Editing a minibinder against an ArsR family transcriptional regulator

The surface this binder covers is made of an exposed helix and the strands and connecting loop beside it. It offers small polar side chains, open backbone groups, patches of nonpolar surface and several positive charges. It belongs to an ArsR family transcriptional regulator from Alphaproteobacteria, and the sequence used here may be one domain of that protein.

Target sequence: MDPIDILSALAEETRLEALRLLWDGQEHCVCELMKRLGASQSRMSRHMGVLKVAGLVIDRRDAQWVRYRRNPNLDPKIIAVVEAVLALPARDRRAAA

The binder is a helical miniprotein of 63 residues, which starts as: MSKKEIALLLYEEFLKADDDDVDAVVAAAKQFARAQGFDVDDIMEEAGNDYAQFFEVLEELSQ

Co-folded model of the target and the binder:
């Protein structure tokens, strides 16, 4: 995984919040992500596509909906970077916009 | 360019799009699918109603 691709994937509020939801290690349907993050289908799909191409999430087609989960095969160093970023307070980013 | 290469370029454009442009790229990809004789609703069903998966299915189907 290219470090720049990882950093670029993390540098967006919706993608950080998606990763917070996915960090329980469970599958989440794209419909749930849209509702919880307030994103349209096209925008949510794009953000999940960016995370997938960066290698941070994997997907599975489940009949009606795609389900996303954290990539279970992430290098421990990448996990540590993501967890350090996610530990930062999220609500200050909304105020700064 | 092959149809697969075009589908991959459209996917790259989708991933690069900002929020105001993403719907136009999706529309262009749907038109490209139709021009190849594919049923867009069939592709969306295979894709699990996810546009990122739509581009992957489109690439798989394209020659």
């Amino acid at each position: 995984m290219d470090p720049i691709d990882i950093l670029s994937a993390l540098a967006e509020e919706t993608r950080l919040e998606a990763l917070r939801l996915l960090w329980d290690g469970q599958e989440h349907c794209v419909c749930e992500l849209m509702k919880r993050l307030g994103a349209s289908q096209s925008r949510m799909s794009r953000h999940m596509g960016v995370l997938k191409v960066a290698g941070l999430v994997i997907d599975r087609r489940d009949a009606q909906w795609v389900r996303y989960r954290r990539n279970p095969n992430l290098d421990p160093k990448i996990i540590a970077v993501v967890e350090a970023v996610l530990a930062l307070p999220a609500r200050d980013r909304r105020a700064a916009a | 360019m092959s149809k697969k290469e075009i589908a991959l370029l459209l996917y790259e454009e989708f991933l690069k799009a900002d929020d105001d442009d993403v719907d136009a790229v999706v529309a262009a990809a749907k038109q490209f699918a139709r021009a190849q004789g594919f049923d867009v609703d069939d592709i969306m069903e295979e894709a699990g109603n996810d546009y990122a998966q739509f581009f992957e299915v489109l690439e798989e189907l394209s020659q």

All structures and binding outcomes described here come from computation, and none has been measured. Each design is made from the current lead, meaning the best design so far, and compared with it. The starting sequence is the first lead.

The first design changes valine 22 to alanine and aspartate 23 to glutamate, and the result is a large predicted loss. In the lead's second helix, Val22 rests against target Ser42, Arg43 and Arg46, while Asp23 hydrogen bonds to target Ser42. The variant has no reliable modelled placement. Alanine offers less nonpolar surface and glutamate carries its carboxylate one carbon farther out, so either could disturb the fit. Neither edit is kept.

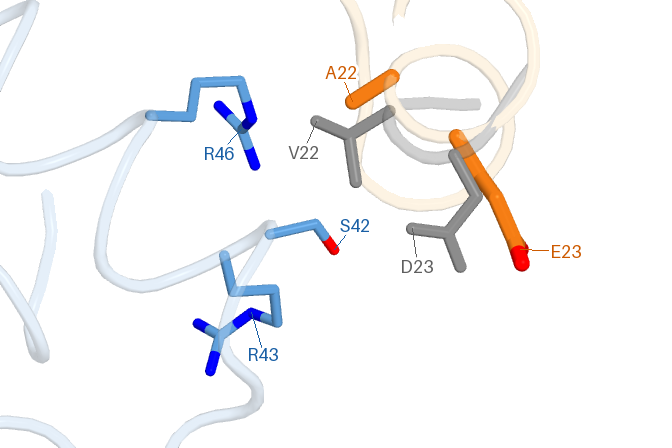
Valine 22 to alanine and aspartate 23 to glutamate, with old side chains in gray, new ones in orange and target Ser42, Arg43 and Arg46 in blue. Here and below, any dashes link polar atoms that lie close in one sampled model; only those that persist from model to model count as bonds in the text.

Changing leucine 15 to arginine together with glutamine 53 to valine gives a predicted loss. In the binder's first helix, Arg15 keeps leucine's backbone hydrogen bond to target Arg46 and its packing against target Gly49 and Val50, and also reaches target Val53. In the fourth helix, the new valine still touches target Val66 but cannot make glutamine's hydrogen bonds to target Asp59 and Arg61. Binder Asp19 also loses its backbone bond to target Arg43, and binder Glu46 its salt bridge to target Arg61. The extra packing may not repay these polar losses, and the lead stands.

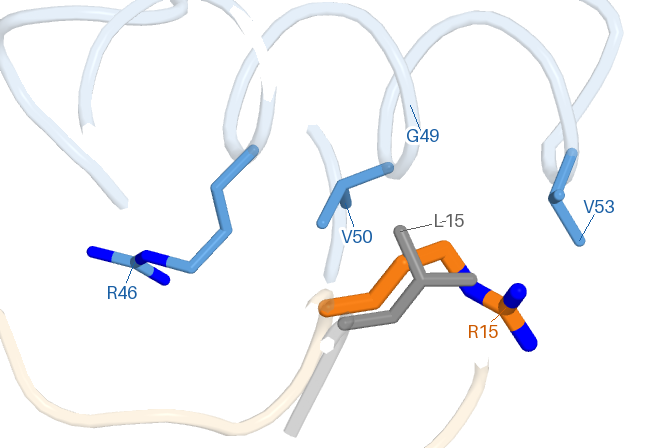
Leucine 15 to arginine, beside target Arg46, Gly49, Val50 and Val53.

Phenylalanine 14 to tyrosine, paired with glutamine 53 to histidine, brings a large predicted loss. The lead's Phe14, in the first helix, lies against target Ser45 and Arg46, where an added hydroxyl might lack room. Histidine is more rigid than glutamine and might miss target Asp59 and Arg61. The variant's position is too uncertain to check either idea, and it is set aside.

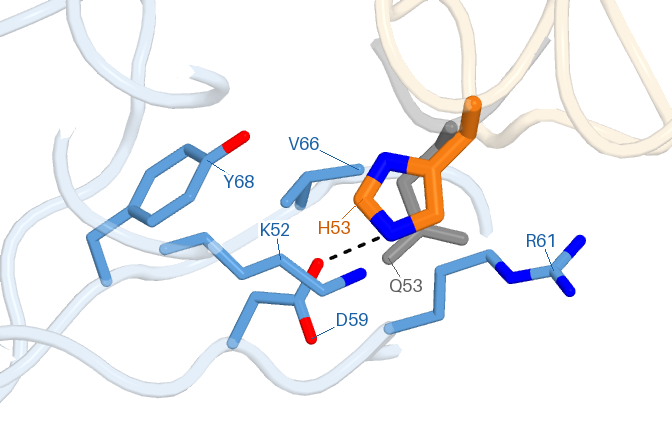
Glutamine 53 to histidine, near target Asp59, Arg61 and Val66.

The single edit glycine 48 to phenylalanine produces a large predicted loss. Binder Gly48 sits in the loop before the fourth helix, and its backbone hydrogen bonds to the backbone of target Val66. With phenylalanine, no dependable complex emerges. Glycine permits close approaches and backbone angles that other residues resist, which probably matters here. The lead keeps it.

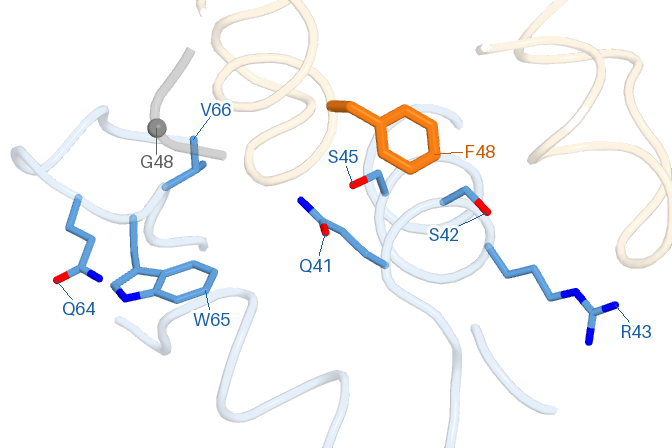
Glycine 48 to phenylalanine, laid onto the lead's pose near target Gln64, Trp65 and Val66.

Another design takes phenylalanine 14 to aspartate and glutamine 53 to tryptophan, for a large predicted loss. It cannot be placed with confidence and is dropped. Aspartate might seem a good partner for target Arg46, but it removes the ring that covers that residue and target Ser45. Tryptophan puts bulk where glutamine's slender amide meets target Asp59 and Arg61. Either edit could be responsible.

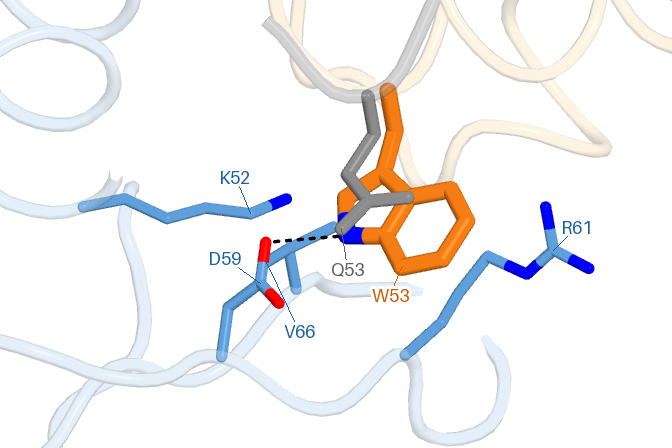
Glutamine 53 to tryptophan, with target Lys52, Asp59, Arg61 and Val66.

With aspartate 19 to glutamine and alanine 52 to glutamine, there is a large predicted loss. Binder Asp19, in the loop after the first helix, leans on target Arg43 and makes a backbone hydrogen bond to it. Binder Ala52, in the fourth helix, only grazes target Ser45, Gly49 and Tyr68. Removing a negative charge near arginines may hurt, as may lengthening the alanine, but the variant yields no trustworthy contacts. The lead is unchanged.

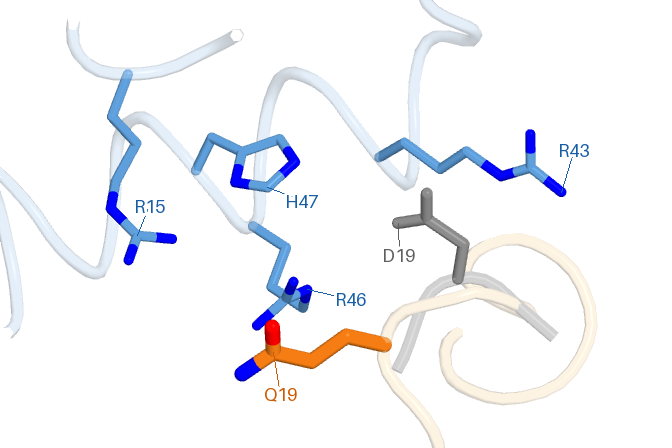
Aspartate 19 to glutamine, overlaid on the lead's pose by target Arg43, Arg46 and His47.

Combining phenylalanine 14 to tyrosine with tyrosine 51 to asparagine leads to a large predicted loss. The lead's Tyr51 begins the fourth helix, lying across target Gln41 and Ser42 with a backbone hydrogen bond to target Ser45. Asparagine is unlikely to replace the ring's broad surface, and the discarded variant finds no settled position. Tyrosine at binder position 14 has now appeared in two losing designs, but never alone, so its own effect is unknown.

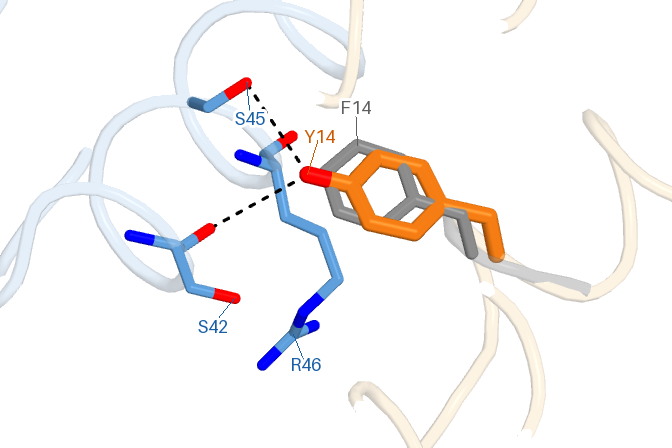
Phenylalanine 14 to tyrosine, against target Ser42, Ser45 and Arg46.

Editing glycine 48 to leucine and asparagine 49 to phenylalanine results in a large predicted loss. Next to the glycine's bond with target Val66, the lead's Asn49 makes a backbone hydrogen bond to target Gln41, bonds to the backbone of target Gln64 and rests on target Trp65. Phenylalanine has no side-chain amide to offer, and leucine probably restricts the loop. No convincing arrangement is found, and both edits are left behind.

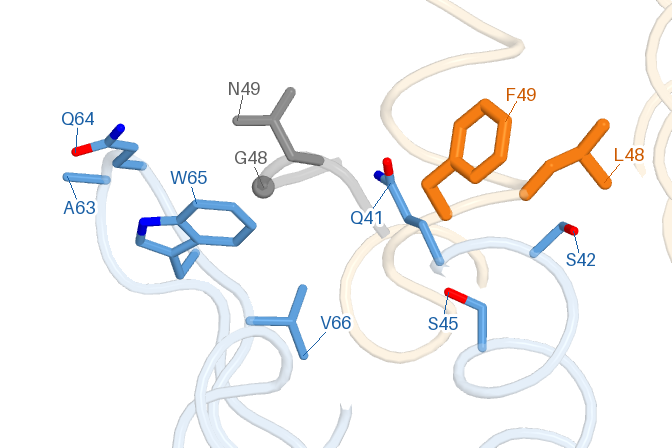
Glycine 48 to leucine and asparagine 49 to phenylalanine, superimposed on the lead's pose near target Gln41, Gln64, Trp65 and Val66.

Alanine 17 to valine with aspartate 50 to proline shows a large predicted loss. Both sites lie in binder loops. The backbone of Ala17 bonds to target Arg46, while Asp50 hydrogen bonds to target Ser45 and Tyr68 and touches target Val66. Proline cannot supply aspartate's side-chain bonds, and both new residues narrow the backbone's options, which may be why the variant's placement is unresolved. The lead stays.

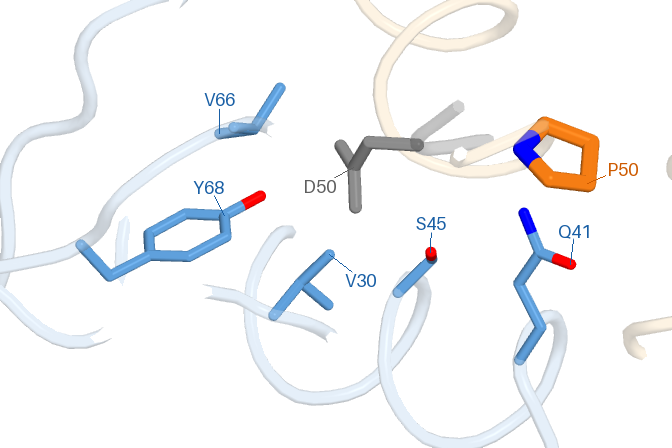
Aspartate 50 to proline, laid onto the lead's pose among target Ser45, Val66 and Tyr68.

On its own, glycine 48 to tryptophan gives a large predicted loss. No reliable complex remains to show the backbone bond with target Val66, and the edit is rejected. Phenylalanine, leucine and tryptophan all fit the inference that this turn cannot take a bulky side chain, although small replacements are untested.

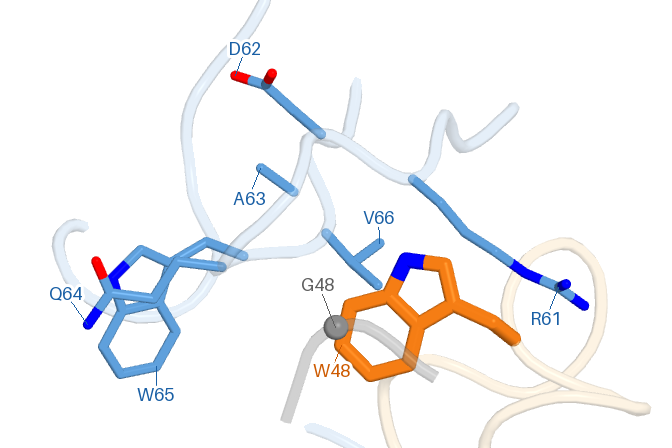
Glycine 48 to tryptophan, overlaid on the lead's pose beside target Arg61 through Val66.

When glutamine 53 to alanine accompanies glutamate 56 to tyrosine, the outcome is a predicted loss. Binder Ala53 gives up the hydrogen bonds to target Asp59 and Arg61 and merely brushes target Arg61 and Val66. A turn farther along the helix, the lead's Glu56 forms a salt bridge with target Lys52, which tyrosine hardly touches. The bridge from binder Glu46 to target Arg61 also disappears. These losses may outweigh the relief of removing a negative charge near target Asp59, and neither edit is retained.

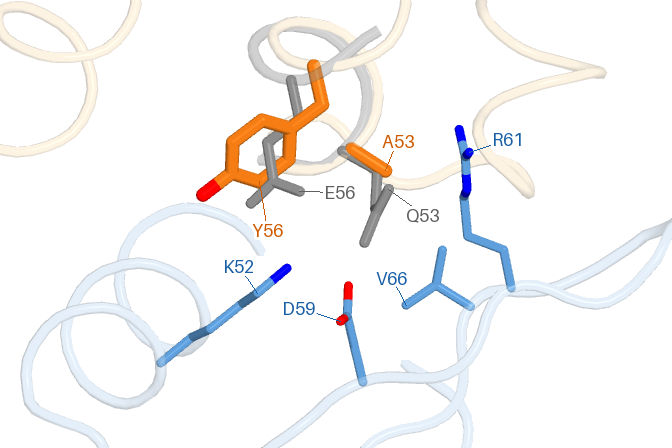
Glutamine 53 to alanine and glutamate 56 to tyrosine, facing target Lys52, Asp59, Arg61 and Val66.

For aspartate 23 to glutamine alone, the predicted loss is large. The lead's Asp23 hydrogen bonds to target Ser42, whereas the variant has no well-defined position on the target. Glutamine can form hydrogen bonds too, so aspartate's shorter reach, its charge or both seem to matter. Aspartate stays.

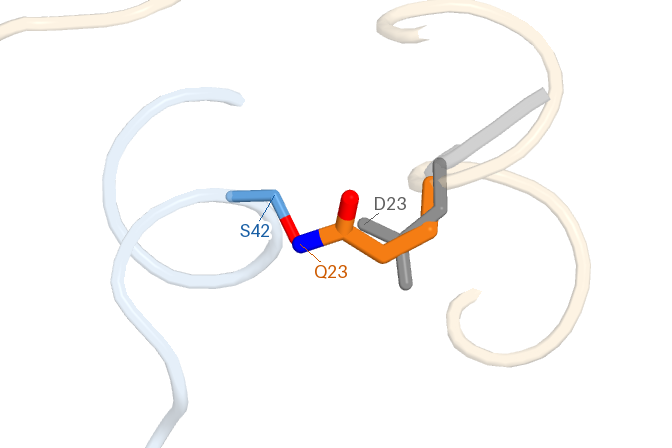
Aspartate 23 to glutamine, next to target Ser42.

Leucine 15 to lysine and aspartate 23 to serine together incur a large predicted loss. Lysine puts a charge where leucine covers target Gly49 and Val50, and serine may fall short of target Ser42, though the new contacts cannot be reliably read. Every replacement of binder Asp23 so far has come with a large loss, consistent with a need for both its length and its charge. The lead holds.

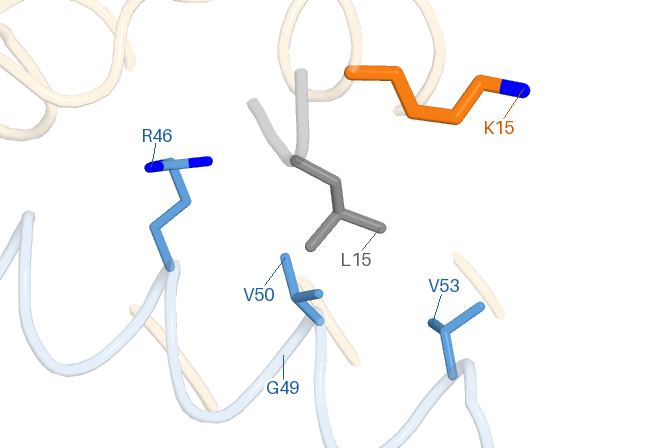
Leucine 15 to lysine, superimposed on the lead's pose at target Arg46, Gly49, Val50 and Val53.

Changing aspartate 18 to serine and glutamine 53 to serine gives a predicted gain. Binder position 18, in a loop, has no lasting target contact before or after. Binder Ser53 only skims target Asp59, Arg61 and Val66, giving up glutamine's hydrogen bonds and packing, and binder Glu46 loses its bridge to target Arg61. The contacts do not explain the gain. This design becomes the current lead, carrying both serines forward.

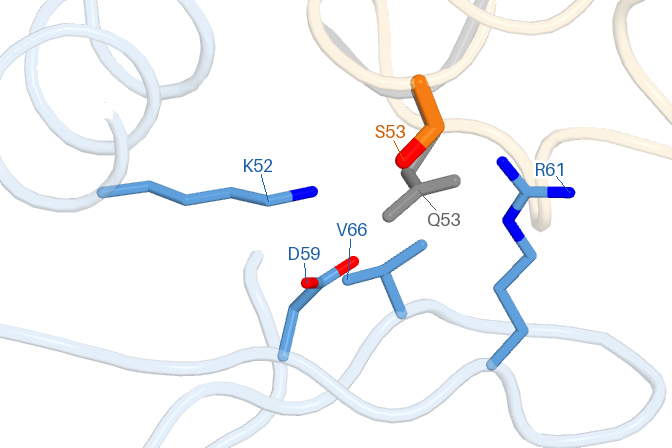
Glutamine 53 to serine, near target Asp59, Arg61 and Val66.

Alanine 52 to aspartate, made on that lead, brings a predicted gain. Where alanine lightly touches target Ser45, Gly49 and Tyr68, binder Asp52 settles against target Gly49 and forms a salt bridge with target Lys52. Binder Glu56 loses its own bridge to that lysine, and the new carboxylate lies near the negative target Asp59. Closer packing and a well-placed charge pair apparently outweigh those costs, and the edit joins the current lead.

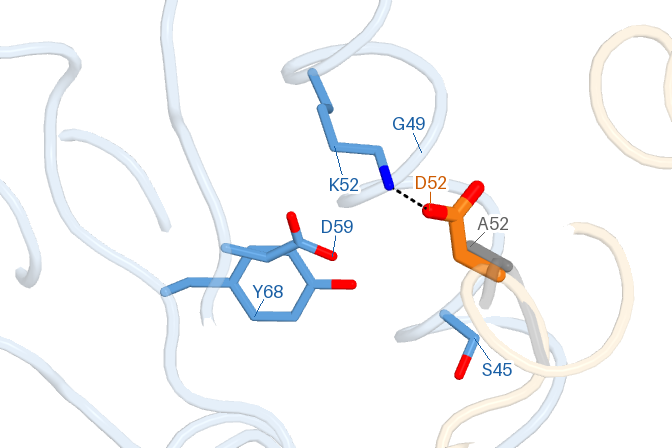
Alanine 52 to aspartate, among target Ser45, Gly49, Lys52, Asp59 and Tyr68.

The pairing of valine 22 to glutamate with tyrosine 51 to serine produces a large predicted loss. Binder Glu22 still lies against target Ser42 and Arg46, adding a hydrogen bond to the former and a salt bridge to the latter, but it no longer packs against target Arg43. Binder Ser51 scarcely reaches target Ser42 and Ser45, losing tyrosine's packing and backbone bond. Although binder Asp52 gains contact with target Ser45, binder Phe14 loses it. The backbone bond from binder Leu15 to target Arg46 goes too, as does a salt bridge from binder Asp20 to target Arg43. New polar contacts seem a poor exchange for a close fit along the target helix, and the pair is dropped.

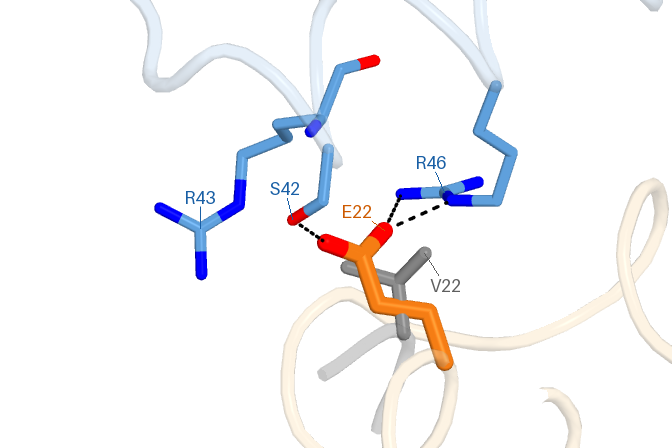
Valine 22 to glutamate, with target Ser42, Arg43 and Arg46.

With lysine 30 to leucine and leucine 61 to lysine, there is a predicted gain. These positions, in the binder's second and fourth helices, make no persistent contact with the target in either form. At the interface, binder Glu56 regains its salt bridge to target Lys52. An indirect effect through the binder's own fold is plausible, but neither edit can be credited alone. Both enter the current lead.

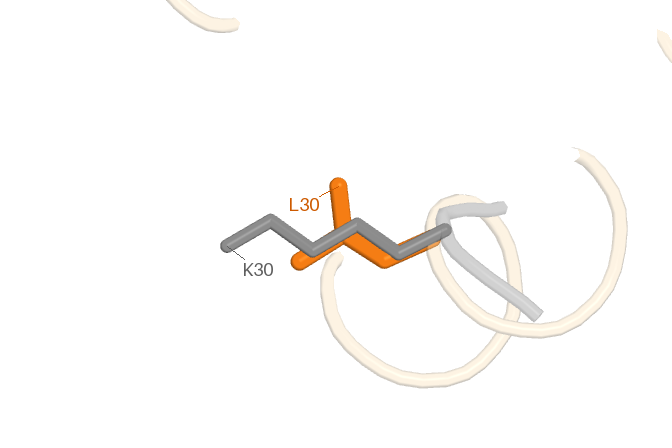
Lysine 30 to leucine, with no target residue close enough to be drawn.

Returning serine 53 to glutamine results in a large predicted loss. Serine makes only glancing contact with target Asp59, Arg61, Val66 and Tyr68, while glutamine restores the hydrogen bonds to target Asp59 and Arg61 and the packing against target Val66. The contacts therefore do not account for the result. This isolated edit does show that the predictions prefer serine to glutamine in this background, and that added hydrogen bonds need not improve a design. Serine stays.

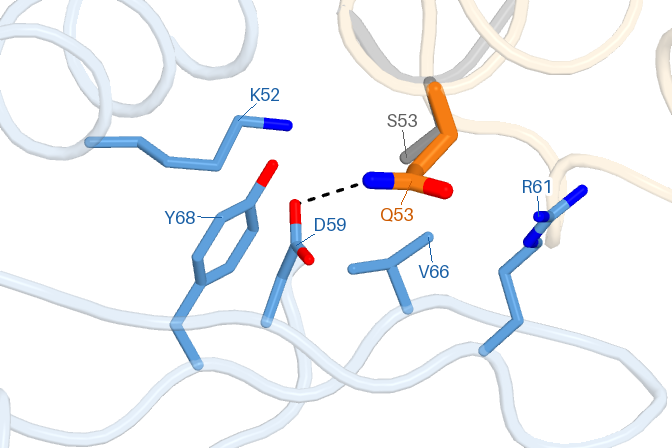
Serine 53 to glutamine, beside target Asp59, Arg61, Val66 and Tyr68.

The best design overall carries aspartate 18 to serine, lysine 30 to leucine, alanine 52 to aspartate, glutamine 53 to serine and leucine 61 to lysine. It represents a large predicted gain over the start, and its interface is modelled with confidence.

Final sequence: MSKKEIALLLYEEFLKASDDDVDAVVAAALQFARAQGFDVDDIMEEAGNDYDSFFEVLEEKSQ

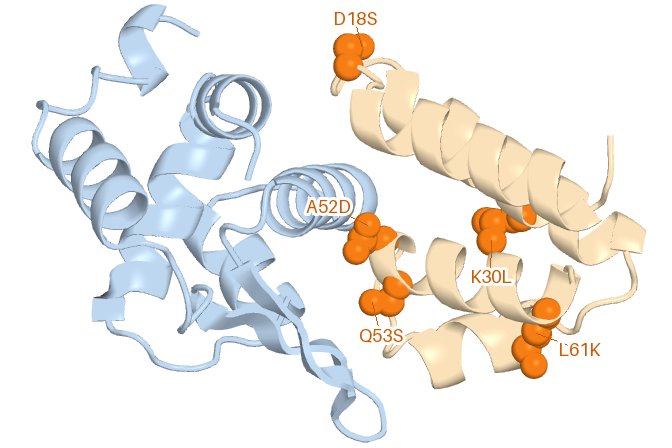
The whole final complex, with the target in pale blue, the binder in pale orange and the side chains that differ from the start as orange spheres.

Along the target helix from Gln41 to Val50, the predictions favor a binder that keeps its aromatic and nonpolar cover: Phe14, Leu15, Val22 and Tyr51. These were edited only in pairs, so their individual shares are uncertain. Short acidic side chains border that cover. Binder Asp23 bonds to target Ser42, and in the final complex binder Asp19 pairs with target Arg46 and bonds to target His47. Against the target's strands and loop, the favored binder residues are Gly48, for backbone pairing with target Val66, followed by the compact hydrogen-bonding Asn49 and Asp50.

On the binder's fourth helix, the predictions favor acids at positions 52 and 56, which meet target Lys52 and, for Glu56, also target Arg61, with serine rather than glutamine at binder position 53. They disfavor bulk at binder position 48, replacement of binder Asp23, and designs that trade the packing side chains for polar ones, even where a new salt bridge appears.